User: The target is an AsnC family transcriptional regulator from Rhodobacterales.

Target sequence: MNKTIAHPAKMDETDRRIIDALQRDGRLSNVELANRVGLSPTPCLRRVRRLEETGAITGYRAELGRAAVGLTLTVFVEITVTRHTRGNADEVEAALANVPGLVACHMVSGNADFLAEMAVADLPAYERVLTNHILTIPAVDNVRSNFALRPVRAAQPLQVAAHHID

Starting nanobody, numbered sequentially: QVQLVESGGGLVQAGGSLRLSCAASGSLSLYAKLGWYRQAPGKERELVAAIILVLDSLYYADSVKGRFTISRDNAKNTVYLQMNSLKPEDTAVYYCAALSLSDGRNYWGQGTQVTVSS

Co-folded model of the target and the binder:
Amino acid sequence: MNKTIAHPAKMDETDRRIIDALQRDGRLSNVELANRVGLSPTPCLRRVRRLEETGAITGYRAELGRAAVGLTLTVFVEITVTRHTRGNADEVEAALANVPGLVACHMVSGNADFLAEMAVADLPAYERVLTNHILTIPAVDNVRSNFALRPVRAAQPLQVAAHHID
Amino acid sequence: QVQLVESGGGLVQAGGSLRLSCAASGSLSLYAKLGWYRQAPGKERELVAAIILVLDSLYYADSVKGRFTISRDNAKNTVYLQMNSLKPEDTAVYYCAALSLSDGRNYWGQGTQVTVSS
Repeated sequence: MNKTIAHPAKMDETDRRIIDALQRDGRLSNVELANRVGLSPTPCLRRVRRLEETGAITGYRAELGRAAVGLTLTVFVEITVTRHTRGNADEVEAALANVPGLVACHMVSGNADFLAEMAVADLPAYERVLTNHILTIPAVDNVRSNFALRPVRAAQPLQVAAHHID
Repeated sequence: QVQLVESGGGLVQAGGSLRLSCAASGSLSLYAKLGWYRQAPGKERELVAAIILVLDSLYYADSVKGRFTISRDNAKNTVYLQMNSLKPEDTAVYYCAALSLSDGRNYWGQGTQVTVSS
């Protein structure tokens, strides 16, 4: 979880439309974006920069097709740690930050303590990471691997509501 | 099924030493890690020392560094914990645990009592 839970950024409907458009095509020029949301380029750019400054937009990057780049295996890894202190969880978090092939990792509720998403080339590559980088973490008590058989739905643009104040 | 048998516990005066043994039912090569945990009355179980077999490296909790030494004898499928300069706060039930490479699960022994009197 992020360190700070700040007051959510106040966004109007135009801001919502900007982030919706950029989530679908991050390479839109400012002129194209402005036209889509009904603004001239200067006020559009100002809004985009504010959304970036406030952290509503955290960055831009290419999305990769995993199969096309040779990362044919996705694994969801459930990790259980020794349940003694917050220090044990912190040690596991630090170790997990450097695991090769890690896409995302969350501390979760339920039976496992962490849920990690891995993208690797194949099963031998996963076995090497599991054996050398996950099972070797001192505080790890249990690991359960859940192999993704096929994607059902890729990551989608986030659905964000506009905030009306009249 | 993995079986672990601890031995070597007992009563000792502060400043004394004990050596714990953990005999595993199969080859140590079957495990990613073998370690010693302890649980004092009213407290949660904590990791004390471990051998990370895959990396051939050692782990020690800060509270025991310099006083405890973990080692192994592969021929006997046994892991040892040499506990020196014992303190009353080391009083606990000590458990051996092994993290299996085949299923990613930790297996536990029954525990051995260590009591350090002052």

Model: The structures and binding outcomes here are all predictions, with no measurements behind them.

User: What happens to binding when the nanobody carries L99W?

Model: Binding is predicted to deteriorate. Leu99 in CDR3 rests against the target's Leu135, and with tryptophan no reliable pose emerges, perhaps because the ring is too bulky. The starting design remains the parent, the best design so far, on which each step builds.

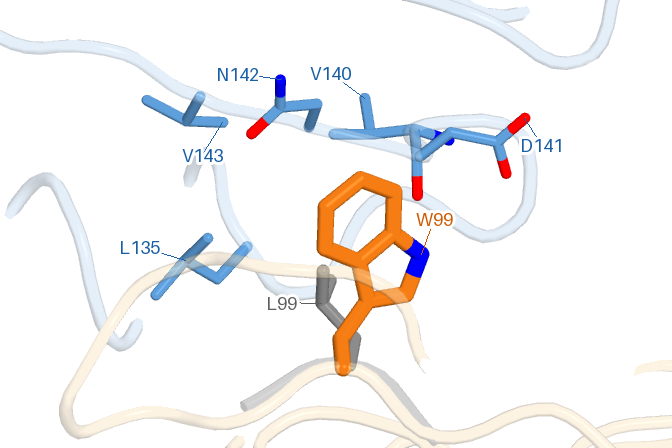
L99W is overlaid on the parent's pose near target Leu135, with the old side chain gray, the new one orange and target residues blue. Only one of the repeated predictions is pictured each time, with dashes for its possible hydrogen bonds; the description keeps to bonds found in a majority of the models.

User: Imagine the parent with Y59A and N106R. How does affinity compare?

Model: Lower affinity is expected. Tyr59 in CDR2 lies against target Pro138, while Asn106 in CDR3 hydrogen-bonds to target Asp141. The variant cannot be placed with confidence, and either change could be responsible.

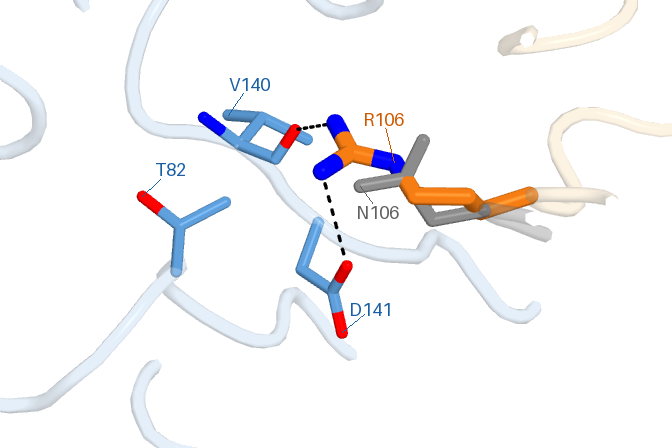
N106R is shown with target Thr82, Val140 and Asp141.

User: How do Y59W and L99K affect recognition?

Model: Predicted recognition suffers. The original residues meet target Pro138 and Leu135, respectively, but where their replacements sit is uncertain. A charge beside leucine may be costly, though this step doesn't isolate it.

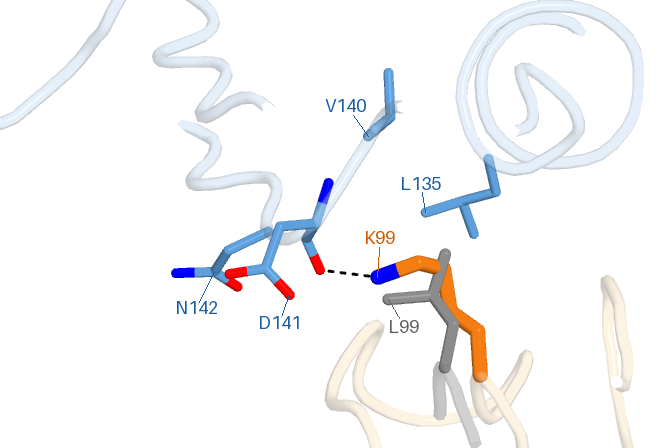
L99K is shown with target Leu135, Val140 and Asp141.

User: What happens with L55D and D103S?

Model: Modelled binding weakens. Leu55 in CDR2 contacts target Thr136, while Asp103 in CDR3 only grazes target Asn142 and Val143. Losing the leucine's packing is a plausible cause, but there is no dependable pose to check.

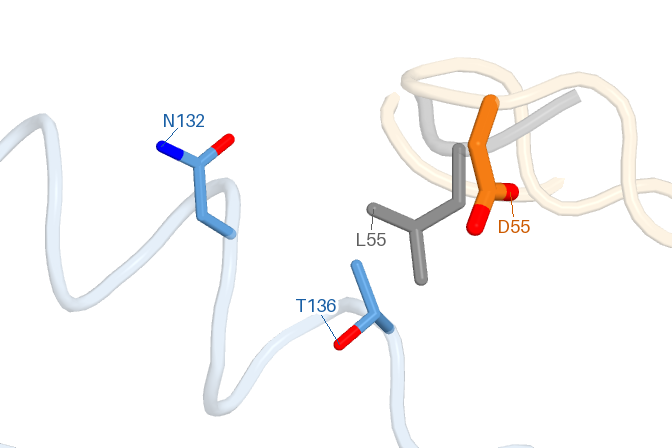
L55D is shown with target Asn132 and Thr136.

User: Suppose the only change is V54S. How does affinity compare?

Model: Predicted affinity is roughly unchanged, so the parent stays. Val54 in CDR2 sits against target Thr131 and Thr136, whereas serine merely brushes them and Asn132. That packing seems to contribute little.

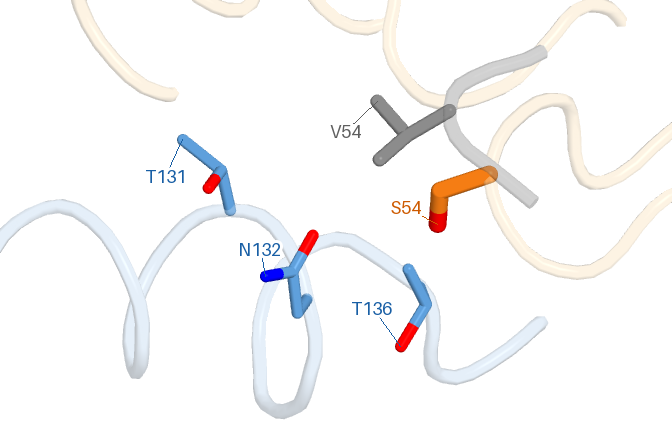
V54S is shown with target Thr131, Asn132 and Thr136.

User: What do Y59F and R105Q do to recognition?

Model: Recognition is predicted to improve, and both changes enter the parent. Phe59 keeps the contact with target Pro138 without a hydroxyl. In CDR3, Arg105 only skims target Asp141 and Asn142, whereas glutamine packs against Asn142 and hydrogen-bonds to the backbone of Val143. Binder Val54 also gains contact with target Asn132, and binder Asn106 a backbone hydrogen bond to Asn142. A closer fit along this target strand may explain the gain, though neither change is tested alone.

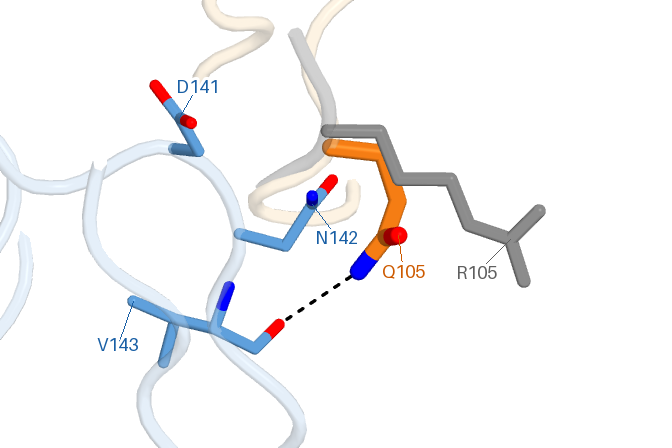
R105Q is shown with target Asp141, Asn142 and Val143.

User: What happens when this parent carries N106H?

Model: Predicted binding deteriorates sharply. Binder Asn106 holds target Asp141 through both backbone and side chain, and also bonds to Asn142. Histidine leaves the pose unresolved, suggesting that its ring cannot reproduce the small amide's hydrogen-bond geometry.

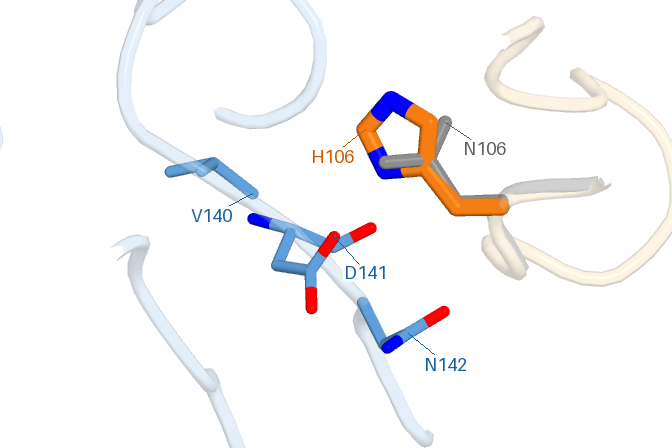
N106H is shown with target Val140, Asp141 and Asn142.

User: How does affinity compare with L101F?

Model: Much lower affinity is expected. Leu101 in CDR3 leans on target Thr131, and phenylalanine yields no trustworthy pose. A flat ring may fit here less well than a branched chain.

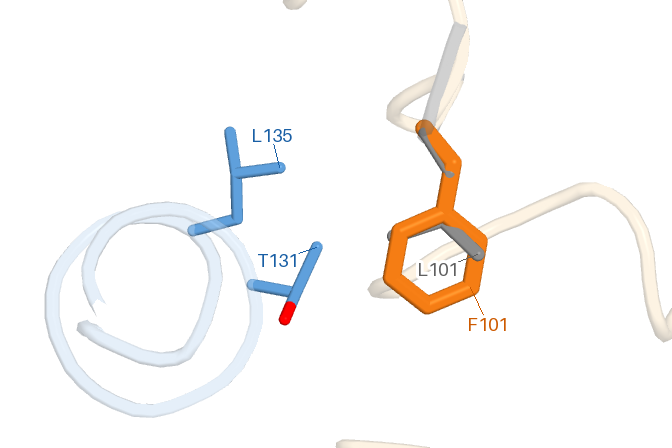
L101F is shown with target Thr131 and Leu135.

User: And how does L101Y affect recognition?

Model: Modelled recognition suffers. Tyrosine still meets target Thr131, but binder Lys33 loses its hydrogen bond to target Ile137, and binder Val54 loses target Asn132 and Thr136. The ring may shift the binder, though the contacts don't explain why phenylalanine fares worse.

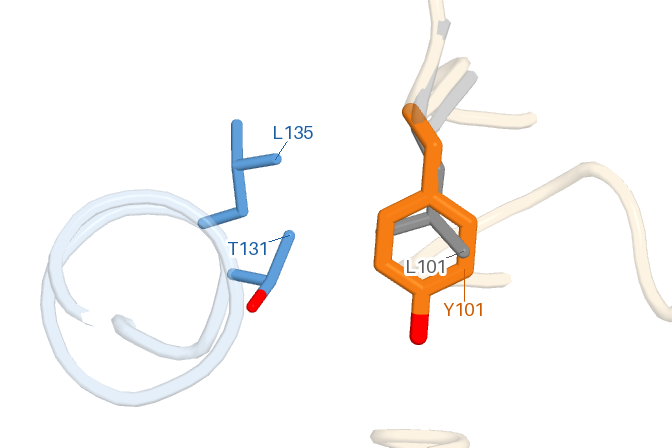
L101Y is shown with target Thr131 and Leu135.

User: What happens to binding with L28F?

Model: Binding is predicted to improve, and Phe28 joins the parent. Neither residue at this CDR1 position touches the target consistently, and binder Lys33 loses its bond to target Ile137, so the contacts don't account for the gain.

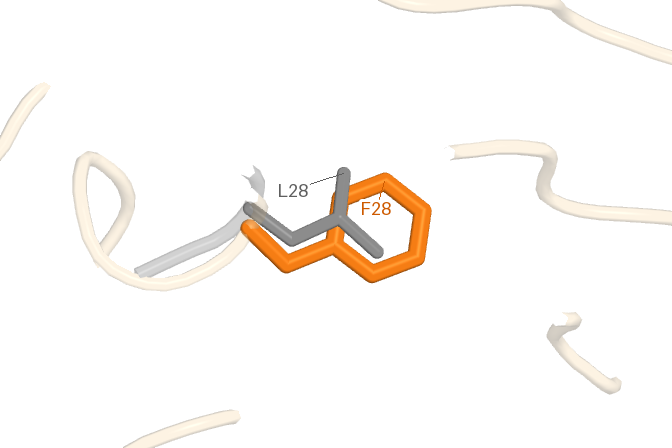
L28F is shown with no target residue close enough to draw.

User: Imagine adding G104H. How does affinity compare?

Model: Higher affinity is predicted, and the change is kept. Gly104 in CDR3 pairs backbone to backbone with target Val143. Histidine preserves that bond and adds packing against target Leu130, Leu135 and Val143, while binder Lys33 regains its bond to Ile137. Covering this hydrophobic patch apparently outweighs two losses: framework Tyr37's hydrogen bond to target Asp141, and binder Leu101's packing against Thr131.

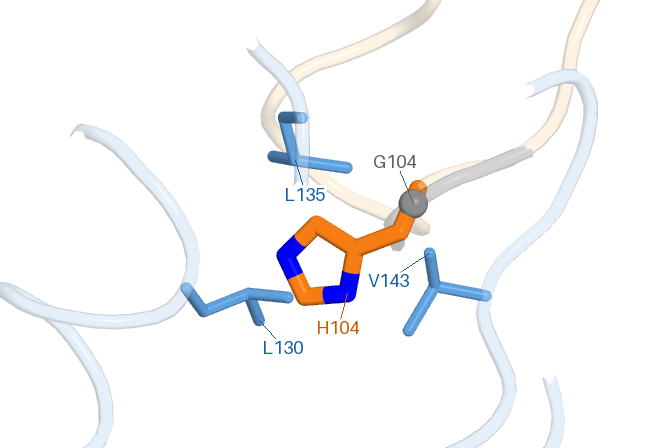
G104H is shown with target Leu130, Leu135 and Val143.

User: Help me understand the effect of I52F with N106M on recognition.

Model: Predicted recognition suffers badly. In CDR2, Phe52 contacts target Thr136 and Pro138 as isoleucine does. Met106 still touches target Asp141 but no longer hydrogen-bonds to it. Binder Lys33 also loses its Ile137 bond and Pro138 packing, and binder Val54 its Thr136 contact. The lost hydrogen bonds may matter, but the two changes cannot be separated.

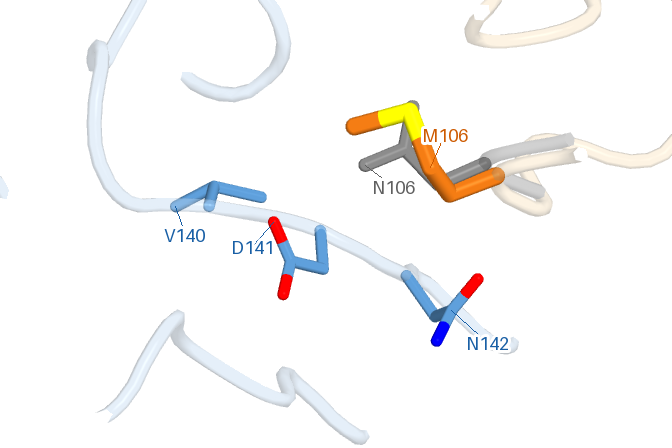
N106M is shown with target Val140, Asp141 and Asn142.

User: What happens with L99Y and L101F together?

Model: Computed binding falls steeply. The parent's Leu99 packs against target Leu135, which its Leu101 now only brushes, along with Thr131. The variant has no clear pose, echoing the earlier aromatic changes at both positions.

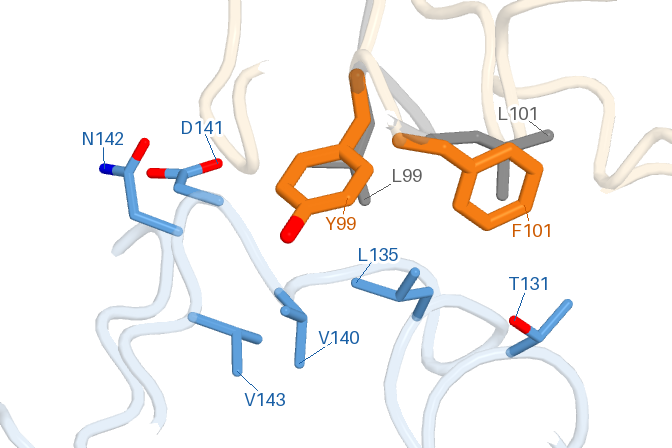
L99Y and L101F are overlaid on the parent's pose near target Thr131 and Leu135.

User: If only K33M differs, how does affinity compare?

Model: Far lower affinity is predicted. Lys33 in CDR1 lies against target Pro138 and hydrogen-bonds to the backbone of Ile137, Pro138 and Val140. Methionine has no charged amino group to offer those carbonyls, which probably explains why no convincing complex emerges.

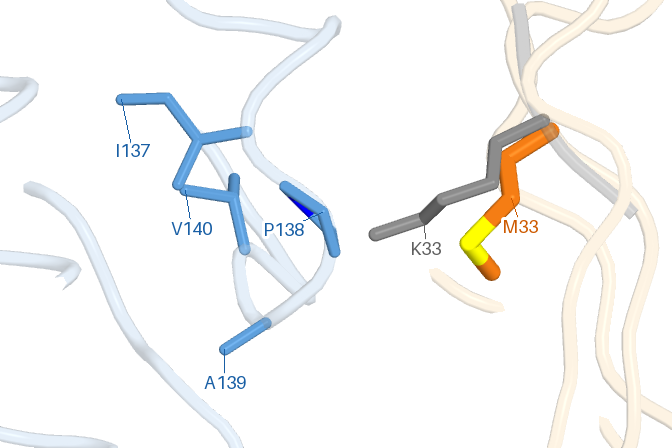
K33M is overlaid on the parent's pose near target Ile137, Pro138 and Val140.

User: What does L55P do to recognition?

Model: Recognition is expected to suffer. Proline gives up leucine's contact with target Thr136. Binder Val54 also leaves Thr131 and Thr136, and framework Glu46 leaves target His84, although binder Tyr37 regains its bond to Asp141. Proline's constrained backbone may reshape CDR2.

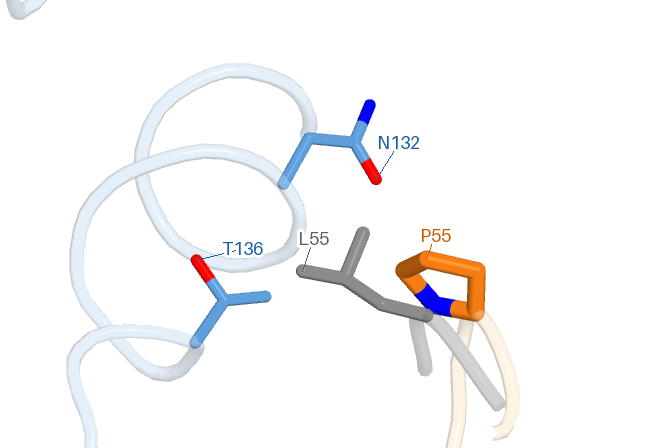
L55P is shown with target Asn132 and Thr136.

User: What happens when the binder carries I52Q and L101T?

Model: Predicted binding deteriorates greatly. Gln52 keeps target Thr136 but loses Pro138, and Thr101 makes no lasting contact. Binder Lys33 loses its Ile137 bond and Pro138 packing, while binder Tyr37 recovers its Asp141 bond. A looser hold around Pro138 is a likely cause, though either change may contribute.

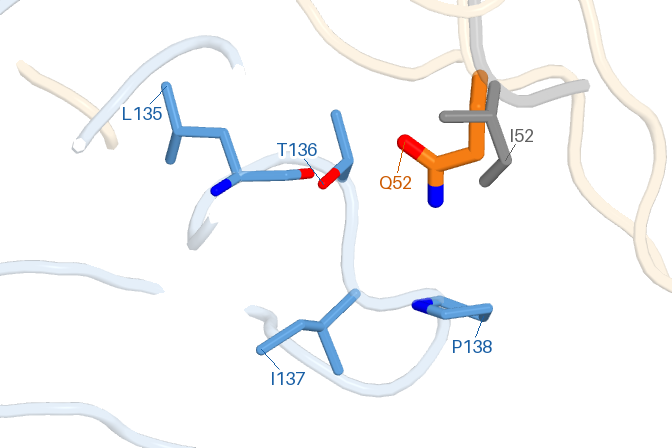
I52Q is shown with target Thr136, Ile137 and Pro138.

User: Imagine K33M combined with I52S. How does affinity compare?

Model: Modelled affinity is much lower. Both original residues grip the target loop around Pro138, and without them the binder's placement is uncertain. K33M is very damaging alone, so serine's share is unknown.

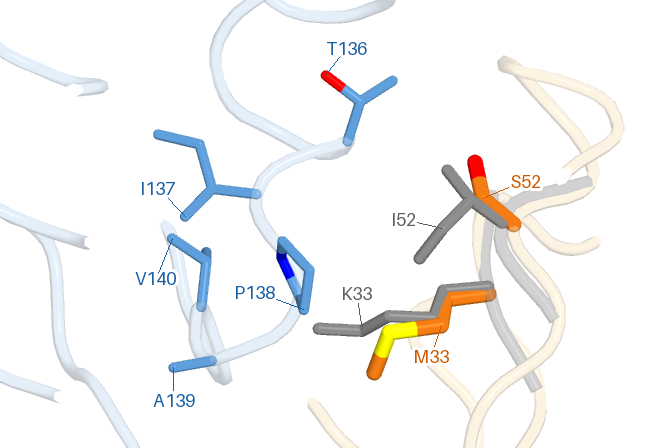
K33M and I52S are overlaid on the parent's pose near target Thr136, Pro138 and Val140.

User: How does L99D affect recognition?

Model: Recognition is predicted to suffer severely. Aspartate replaces the hydrophobic partner of target Leu135 with a short, charged side chain, and no reliable pose results. Burying that charge, with target Asp141 nearby, is probably unfavorable.

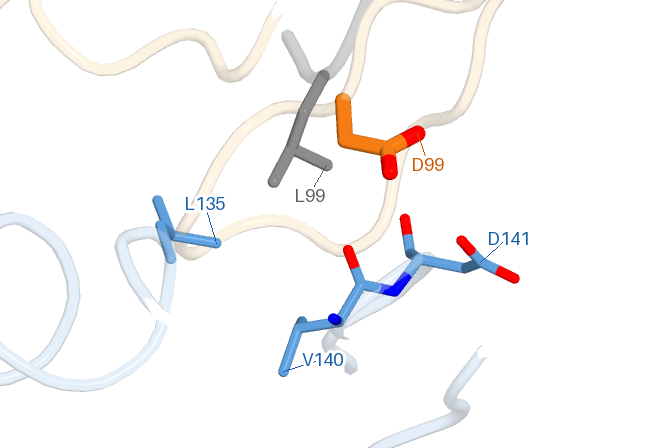
L99D is overlaid on the parent's pose near target Leu135, Val140 and Asp141.

User: Which design comes out best, and what does this target want?

Model: The best carries L28F, Y59F, G104H and R105Q, and is predicted to bind far better than the start.

Its sequence: QVQLVESGGGLVQAGGSLRLSCAASGSFSLYAKLGWYRQAPGKERELVAAIILVLDSLFYADSVKGRFTISRDNAKNTVYLQMNSLKPEDTAVYYCAALSLSDHQNYWGQGTQVTVSS

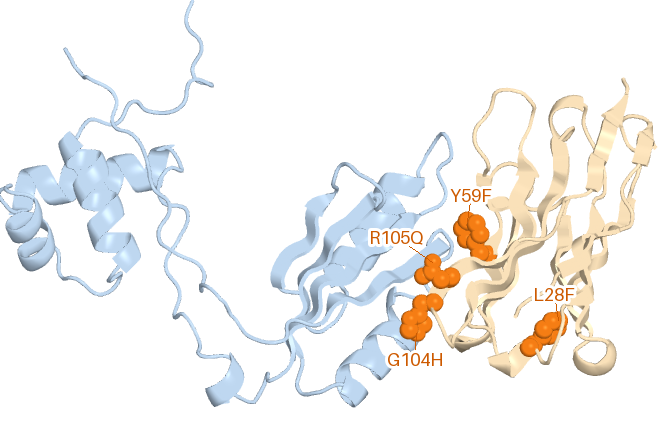
The final complex shows the target in pale blue and the binder in pale orange, with changed side chains as orange spheres.

The predictions favor a binder that holds both the target's loop from Leu135 to Val140 and the strand that follows. At the loop, they favor Lys33 for backbone hydrogen bonds, Ile52 and Phe59 against target Pro138, Leu55 against Thr136, and the medium-sized, aliphatic Leu99 against Leu135. Along the strand, they favor Asn106 and Gln105 for hydrogen bonding, and His104 to cover the neighboring hydrophobic patch. Phe59 and Gln105 are supported only as a pair, Phe28 helps for unexplained reasons, and binder position 54 tolerates serine.

In the binder, they disfavor methionine at 33, proline at 55, aromatics at 99 or 101, charge at 99, and larger replacements for Asn106.